Client: The target is a dinitrogenase iron-molybdenum cofactor biosynthesis domain-containing protein from Chloroflexota: MKIAFPTNNGTTINRHFGQATHFLIVELDDNRQEISRNLVPKMHHGSHNSHNGNGHHGPHQAMFAPLQGCQIVIAGGMGSPAAQAIEQMGLTLLLTRASNINQALQAWQNNTLTNEPALVHAPGHHRH

The starting nanobody, numbered sequentially along its chain, is: QVQLQESGGGLEQAGDSLRLSCAASGLTSSNFVIGWFRQAPGKEREFVAYIYWNGDPTYYTNSVKGRFTISRDNAKNTVYLQMNSLKPEDTAVYYCARAPAGGGLLDPDYYDYWGQGTQVTVSS

Backbone model:
Amino acid sequence: MKIAFPTNNGTTINRHFGQATHFLIVELDDNRQEISRNLVPKMHHGSHNSHNGNGHHGPHQAMFAPLQGCQIVIAGGMGSPAAQAIEQMGLTLLLTRASNINQALQAWQNNTLTNEPALVHAPGHHRH
Amino acid sequence: QVQLQESGGGLEQAGDSLRLSCAASGLTSSNFVIGWFRQAPGKEREFVAYIYWNGDPTYYTNSVKGRFTISRDNAKNTVYLQMNSLKPEDTAVYYCARAPAGGGLLDPDYYDYWGQGTQVTVSS
Repeated sequence: MKIAFPTNNGTTINRHFGQATHFLIVELDDNRQEISRNLVPKMHHGSHNSHNGNGHHGPHQAMFAPLQGCQIVIAGGMGSPAAQAIEQMGLTLLLTRASNINQALQAWQNNTLTNEPALVHAPGHHRH
Repeated sequence: QVQLQESGGGLEQAGDSLRLSCAASGLTSSNFVIGWFRQAPGKEREFVAYIYWNGDPTYYTNSVKGRFTISRDNAKNTVYLQMNSLKPEDTAVYYCARAPAGGGLLDPDYYDYWGQGTQVTVSS
């Protein structure tokens, strides 16, 4: 089983999913014990311009490609289009106020990770 | 409305196998969990196993791990509990229930829809 965390540093959850530079992909065994973790760059178009002539720039084909093979995304917040895209990929989306990845992972392993759907918000609104 | 209906309970001998079914209808999303709970006479409902609907992560209470298997048939909107190597202490009414994904999935209070229950009796 693989869990993805949006992050810039492999330690803390980036609370703005679209601003995260990486995913931390954690692989767990059937007992929810960590087998491995891998810090994977998000596909982005700004610093590595695509030169392919096919025009293949769909967000879920480029930005979300590292999520292939994952079952769960644990994030701190995002806009509703990103949340919809993750769910349309067939992934479970969990939203947490926890900032530390290891704390969120332990809460998942212990069945105590609270899901907060209110952390999905309309673009440009950051009030609570 | 979400509706859940258990079936497949019965009287078994210790060491036998039994498969329970949980038929679900009225589901409007895929971001939820189906859990099995059981209640023996005079006891509280206790967690047995759960499965995430869209990602197939499963979890089992220690007393059933390695004997019980939870699974899902997407085409039939049905969750199964395969119970092998049955013991007299498995005797209970078995309930399936639904909860939103995440949270305290071992606690029955987090489940918002429940089936009617099916009796499993295991004699020694």

Consultant: All structures and binding effects here are model predictions, not experimental findings.

Client: Tell me whether the Asn31Arg, Ala101Arg variant gains or loses affinity.

Consultant: It loses a great deal of predicted affinity, so the starting design remains the parent. There, Asn31 in CDR1 grazes target Glu87, Thr92, Leu93 and Asn115, and the backbone of Ala101 in CDR3 hydrogen-bonds to target Asn115. With two long, charged side chains, no reliable binding arrangement emerges. Either could be responsible.

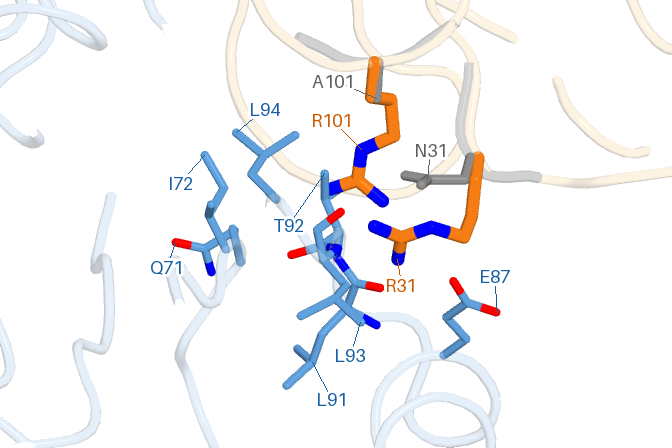
Asn31Arg and Ala101Arg overlaid on the parent's pose near target Glu87, Thr92 and Leu93, with old side chains gray, new ones orange and target residues blue. These views use one predicted model apiece and draw its polar contacts as dashes; a bond that most other predictions lack is treated as absent in the text.

Client: How's binding affected by Thr58Val, Gly102Tyr and Gly103Ser?

Consultant: Very negatively in the model, which cannot place this variant confidently. In the parent, Thr58 in CDR2 brushes target Arg32, Gly102 brushes target Leu94, Leu113 and Asn115, and Gly103 forms a backbone-to-backbone hydrogen bond with target Leu113. Replacing both glycines may disturb that pairing, but no mutation is isolated.

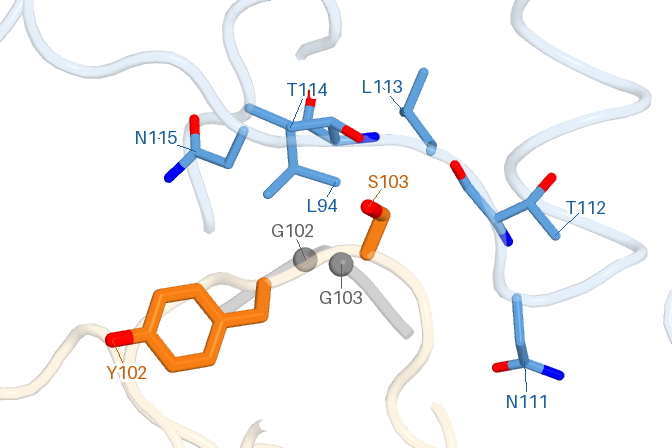
Gly102Tyr and Gly103Ser overlaid on the parent's pose near target Leu113 and Asn115.

Client: Which direction does affinity move with Gly104Arg?

Consultant: Upward, by prediction, and this becomes the parent. Gly104 in CDR3 only skims target Asn111, and arginine extends that light contact to target Thr112. So little contact hardly explains the gain.

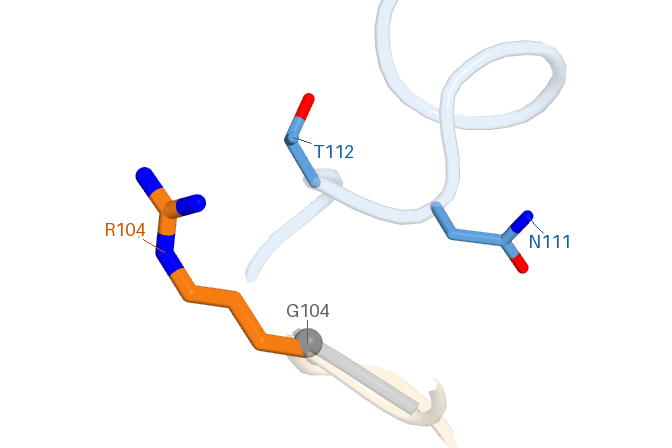
Gly104Arg beside target Asn111 and Thr112.

Client: Does the Asn31Gly, Tyr50Asn, Gly103Tyr variant gain or lose affinity?

Consultant: It is predicted to lose heavily, with no dependable pose, and the parent stays. All three positions make hydrogen bonds in the parent: Asn31 to the backbone of target Leu93, Tyr50 in CDR2 to target Arg32 and Asn111, and Gly103 to target Leu113. Shortening the first two may put their partners out of reach, though their shares cannot be separated.

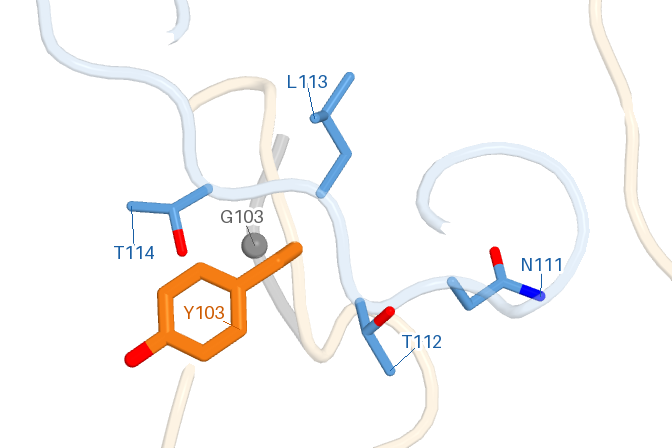
Gly103Tyr overlaid on the parent's pose near target Asn111 through Thr114.

Client: What do Asn54Gln, Gly55Gln and Pro57Phe do to binding?

Consultant: They weaken predicted binding sharply and are dropped. In the parent's CDR2, Asn54 rests against target Gly90 and Thr92 and hydrogen-bonds to the Leu91 backbone. Gly55's backbone bonds to target Thr92, and Pro57 lies against target Met1 and Ile72. Enlarging all three may spoil this close fit, as the variant finds no convincing placement.

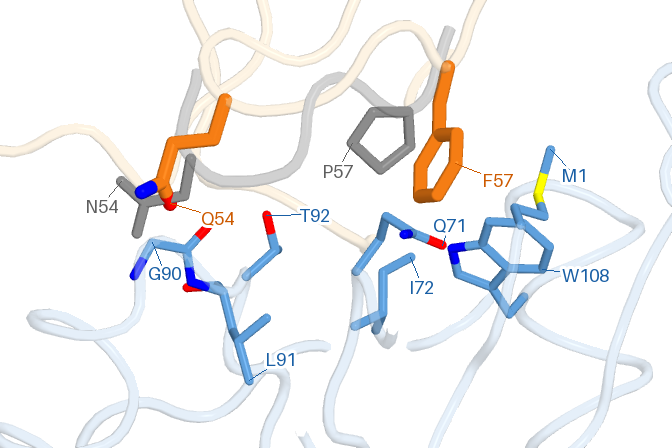
Asn54Gln and Pro57Phe near target Met1, Ile72, Leu91 and Thr92.

Client: Which way does affinity go with Gly102Gln?

Consultant: Far downward in the prediction, so the parent stands. Gly102 has only glancing contact with target Leu94, Leu113 and Asn115, yet glutamine leaves the pose uncertain. The contacts don't explain why; this version of the loop may rely on glycine's flexibility.

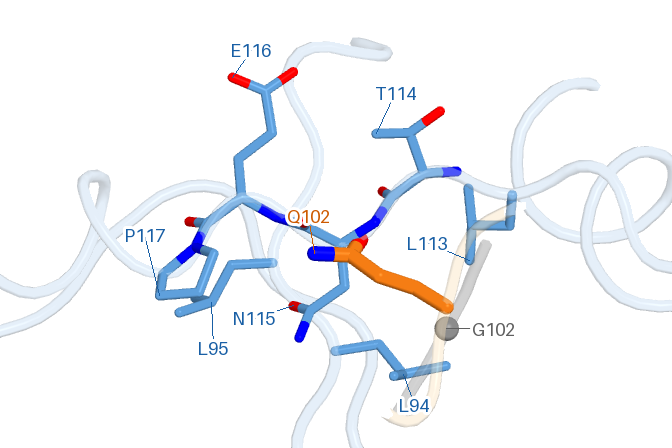
Gly102Gln overlaid on the parent's pose near target Leu94, Leu113 and Asn115.

Client: Tell me whether Leu105Ala gains or loses affinity.

Consultant: It loses much of its computed affinity and is set aside. Leu105 in CDR3 scarcely meets target Asn111, but the alanine variant has no trustworthy pose. Lost target contact seems too small a cause, so an effect on loop shape is possible.

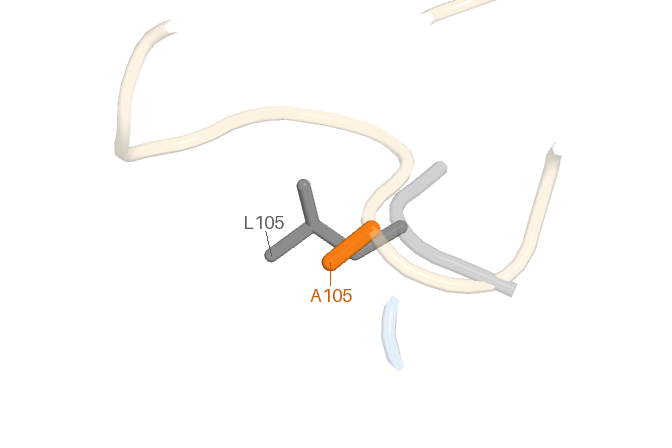
Leu105Ala overlaid on the parent's pose, with no target residue close enough to draw.

Client: How's binding affected by Gly55Val and Tyr110Gln?

Consultant: Positively, the model says, and both enter the parent. Position 55 trades a backbone hydrogen bond with target Thr92 for nonpolar valine packing against target Gln71 and Leu91. Hydrogen bonds appear from binder Tyr52, Asn54 and Asp56 to target Trp108, Thr92 and Gln71, respectively, while Pro57 leaves target Ile72. Position 110 in CDR3 has no lasting target contact either way, making valine the likelier contributor, though it isn't tested alone.

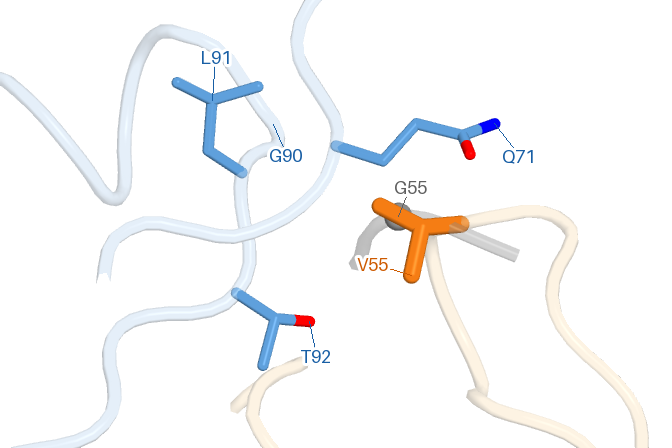
Gly55Val beside target Gln71, Gly90, Leu91 and Thr92.

Client: Where does affinity move with Pro57Ser, Gly102Gln and Leu105Ala?

Consultant: Upward in the prediction, and all three carry forward. Position 57 swaps packing on target Met1 for a serine hydrogen bond to target Arg32. Gln102 settles against target Asn115, and Ala105 makes no steady contact. Binder Ser29 and Ser30 in CDR1 gain hydrogen bonds to target Glu87, while the Asn54 bond to Thr92 and the Asp56 bond to Gln71 disappear.

Gly102Gln and Leu105Ala each fare badly alone on the previous parent, so their effects appear to depend on the surrounding sequence.

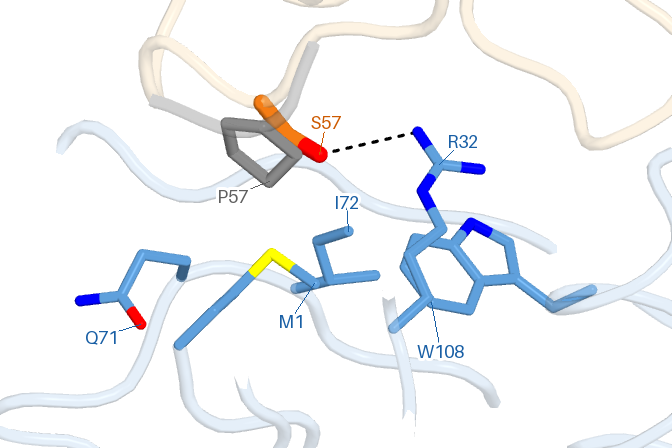
Pro57Ser near target Met1, Arg32 and Ile72.

Client: Does the Val55Gly, Arg104Gly variant gain or lose affinity?

Consultant: It loses substantially in the model, and the parent is kept. By now Arg104 lies against target Thr112, Leu113 and Thr114, while Val55 covers target Gln71 and Leu91. Without these side chains the nanobody docks differently: Gly55 grazes target Gly69, and Gly104's backbone bonds to target Asp30. Together, they seem to hold the parent's orientation.

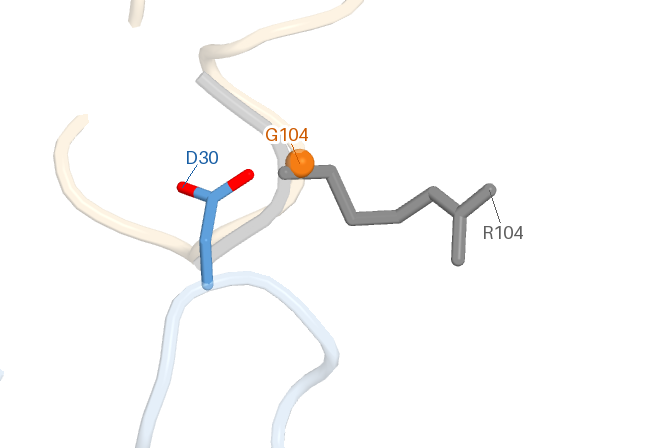
Arg104Gly near target Asp30, with the parent overlaid on the new pose.

Client: How does binding respond to Leu106Gln?

Consultant: Very negatively, as modelled, so leucine stays. Both side chains at this CDR3 position pack against target Asn111. Binder Gln102 loses target Asn115, although Ser57 gains packing on target Met1 and Arg104 a backbone bond to target Leu113. Leucine's branched, nonpolar shape may seat the loop better than a polar amide does.

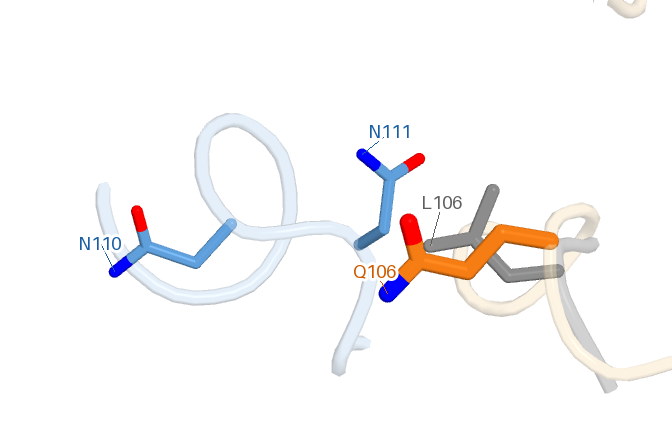
Leu106Gln beside target Asn110 and Asn111.

Client: Which direction does affinity move with Ser29Phe and Arg104Lys?

Consultant: Steeply downward, by prediction, and neither is kept. Lysine preserves the packing along target Thr112 to Thr114 and adds a hydrogen bond to Thr114. Phenylalanine lacks serine's hydroxyl, and both Ser29 and Ser30 lose their bonds to target Glu87. Gln102 also leaves target Asn115, while Ser57 gains target Met1. This points toward position 29 without clearing lysine.

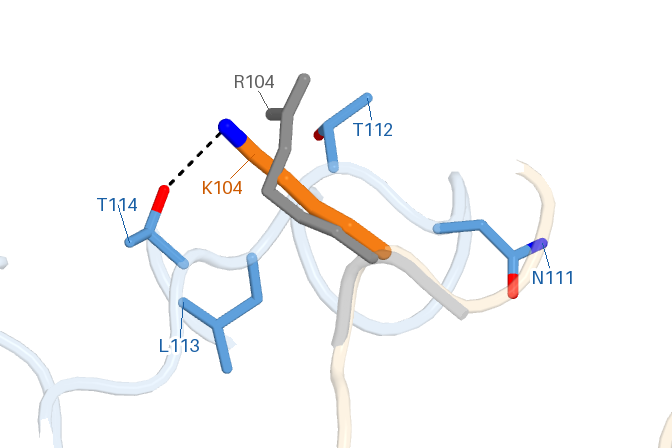
Arg104Lys beside target Asn111 through Thr114.

Client: Tell me whether Ser29Lys with Leu106Gln gains or loses affinity.

Consultant: It shows a large predicted loss and no credible pose, leaving the parent unchanged. The mutations replace the serine bonded to target Glu87 and the leucine against target Asn111. Lysine could in principle pair with glutamate, but it doesn't rescue Leu106Gln, which is already harmful alone.

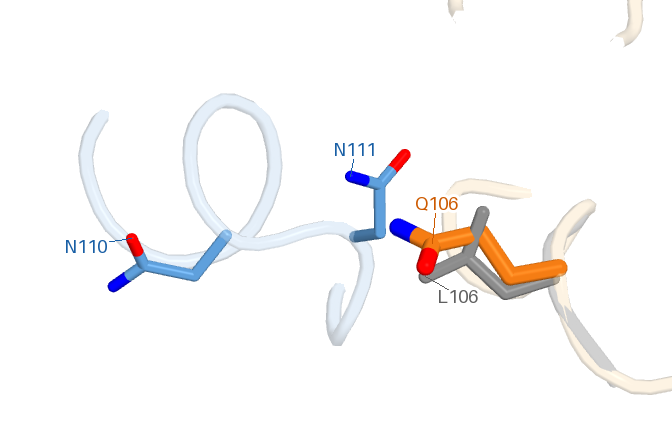
Leu106Gln overlaid on the parent's pose near target Asn110 and Asn111.

Client: How's binding affected by Arg104Met?

Consultant: Predicted binding suffers badly, so arginine stays. Methionine is long enough to mimic some of its packing along target Thr112 to Thr114, yet no firm placement results. Arginine's charged, hydrogen-bonding tip probably matters beside this largely polar loop.

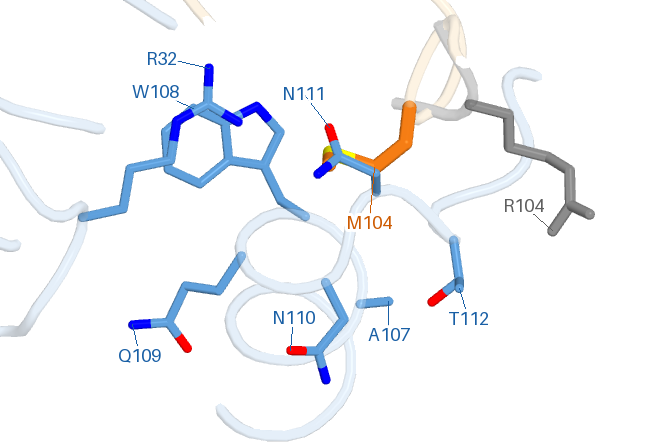
Arg104Met overlaid on the parent's pose near target Trp108, Asn111 and Thr112.

Client: Which way does affinity go with Tyr59Ser?

Consultant: Far downward in the model, and tyrosine is retained. Its ring in CDR2 lies against target Arg32 and Asn111, whereas the serine variant cannot be docked with confidence. Serine keeps a hydroxyl, so the broad aromatic surface is probably what counts.

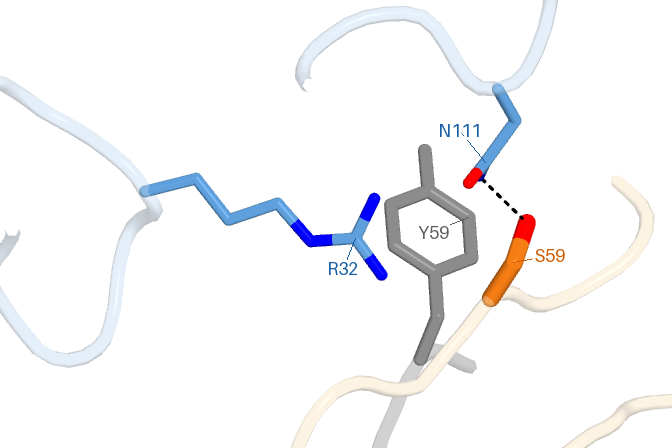
Tyr59Ser near target Arg32 and Asn111.

Client: Does Ser29Val gain or lose affinity?

Consultant: It loses a lot of predicted affinity and is discarded. Valine cannot donate serine's hydrogen bond and merely brushes target Glu87. Binder Ser30 loses its Glu87 bonds too, and Ser57 exchanges its bond to target Arg32 for packing on Met1. One small hydroxyl seems to support a wider network.

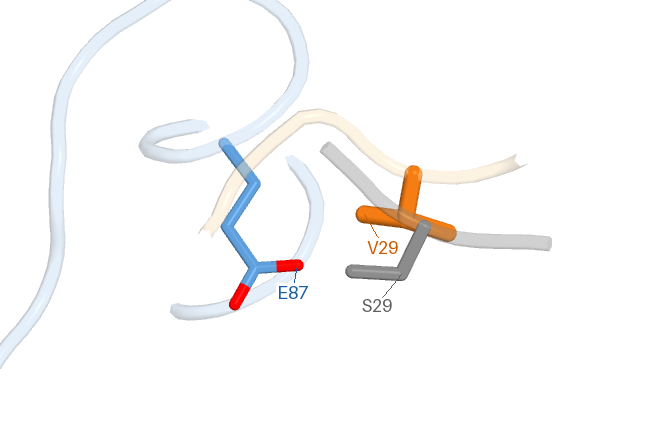
Ser29Val beside target Glu87.

Client: What happens to binding with Ser29Phe, Tyr52Phe and Arg104Ala?

Consultant: It weakens greatly in the prediction, with no reliable pose, so the parent holds. The mutations remove the Ser29 hydroxyl bonded to target Glu87, the Tyr52 hydroxyl suited to bonding with target Trp108, and the arginine lying along target Thr112 to Thr114. Tyr52Phe's own cost is unknown.

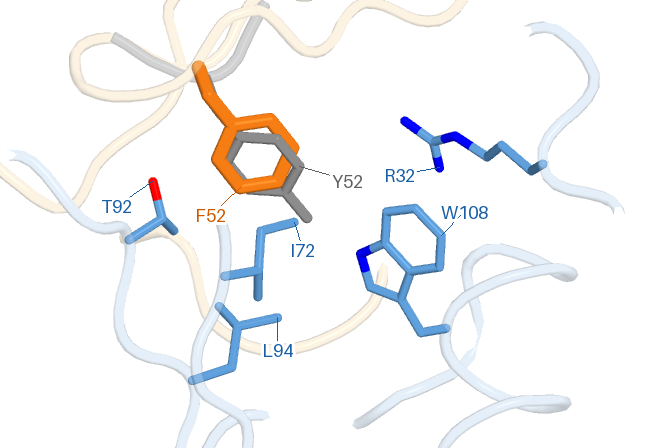
Tyr52Phe overlaid on the parent's pose near target Thr92 and Trp108.

Client: Which design is best overall?

Consultant: The parent from step nine, carrying Gly55Val, Pro57Ser, Gly102Gln, Gly104Arg, Leu105Ala and Tyr110Gln. It has a confidently modelled interface and is predicted to bind far better than the start.

Its sequence is: QVQLQESGGGLEQAGDSLRLSCAASGLTSSNFVIGWFRQAPGKEREFVAYIYWNVDSTYYTNSVKGRFTISRDNAKNTVYLQMNSLKPEDTAVYYCARAPAQGRALDPDQYDYWGQGTQVTVSS

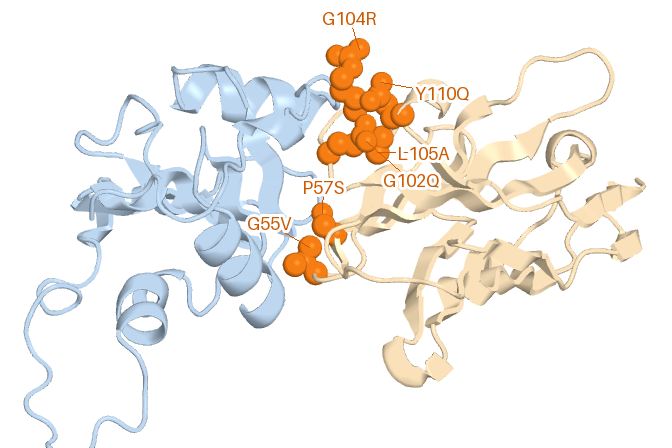
The final complex, with the target pale blue, the binder pale orange and side chains that differ from the start as orange spheres.

Client: What does this target want from a binder?

Consultant: In CDR1, the predictions favor small hydrogen-bond donors, Ser29 and Ser30, at target Glu87, with Asn31 bonding to the backbone of target Leu93.

In CDR2, they favor Tyr50, Ser57 and the Tyr59 ring around target Arg32, with both tyrosines also meeting target Asn111. Tyr52 reaches target Thr92 and Trp108, while polar Asn54 and nonpolar Val55 meet target Leu91.

In CDR3, they favor backbone pairing from Gly103 to target Thr112 and Leu113, long, charged Arg104 alongside, and nonpolar Leu106 against target Asn111. Ala101 and Gln102 contact target Asn115.

The clearest things to avoid are a nonpolar residue at 29, a small one at 59, methionine at 104 and glutamine at 106. The predictions support Gln102 and Ala105 only together, in a design that also has Val55, Ser57 and Gln110.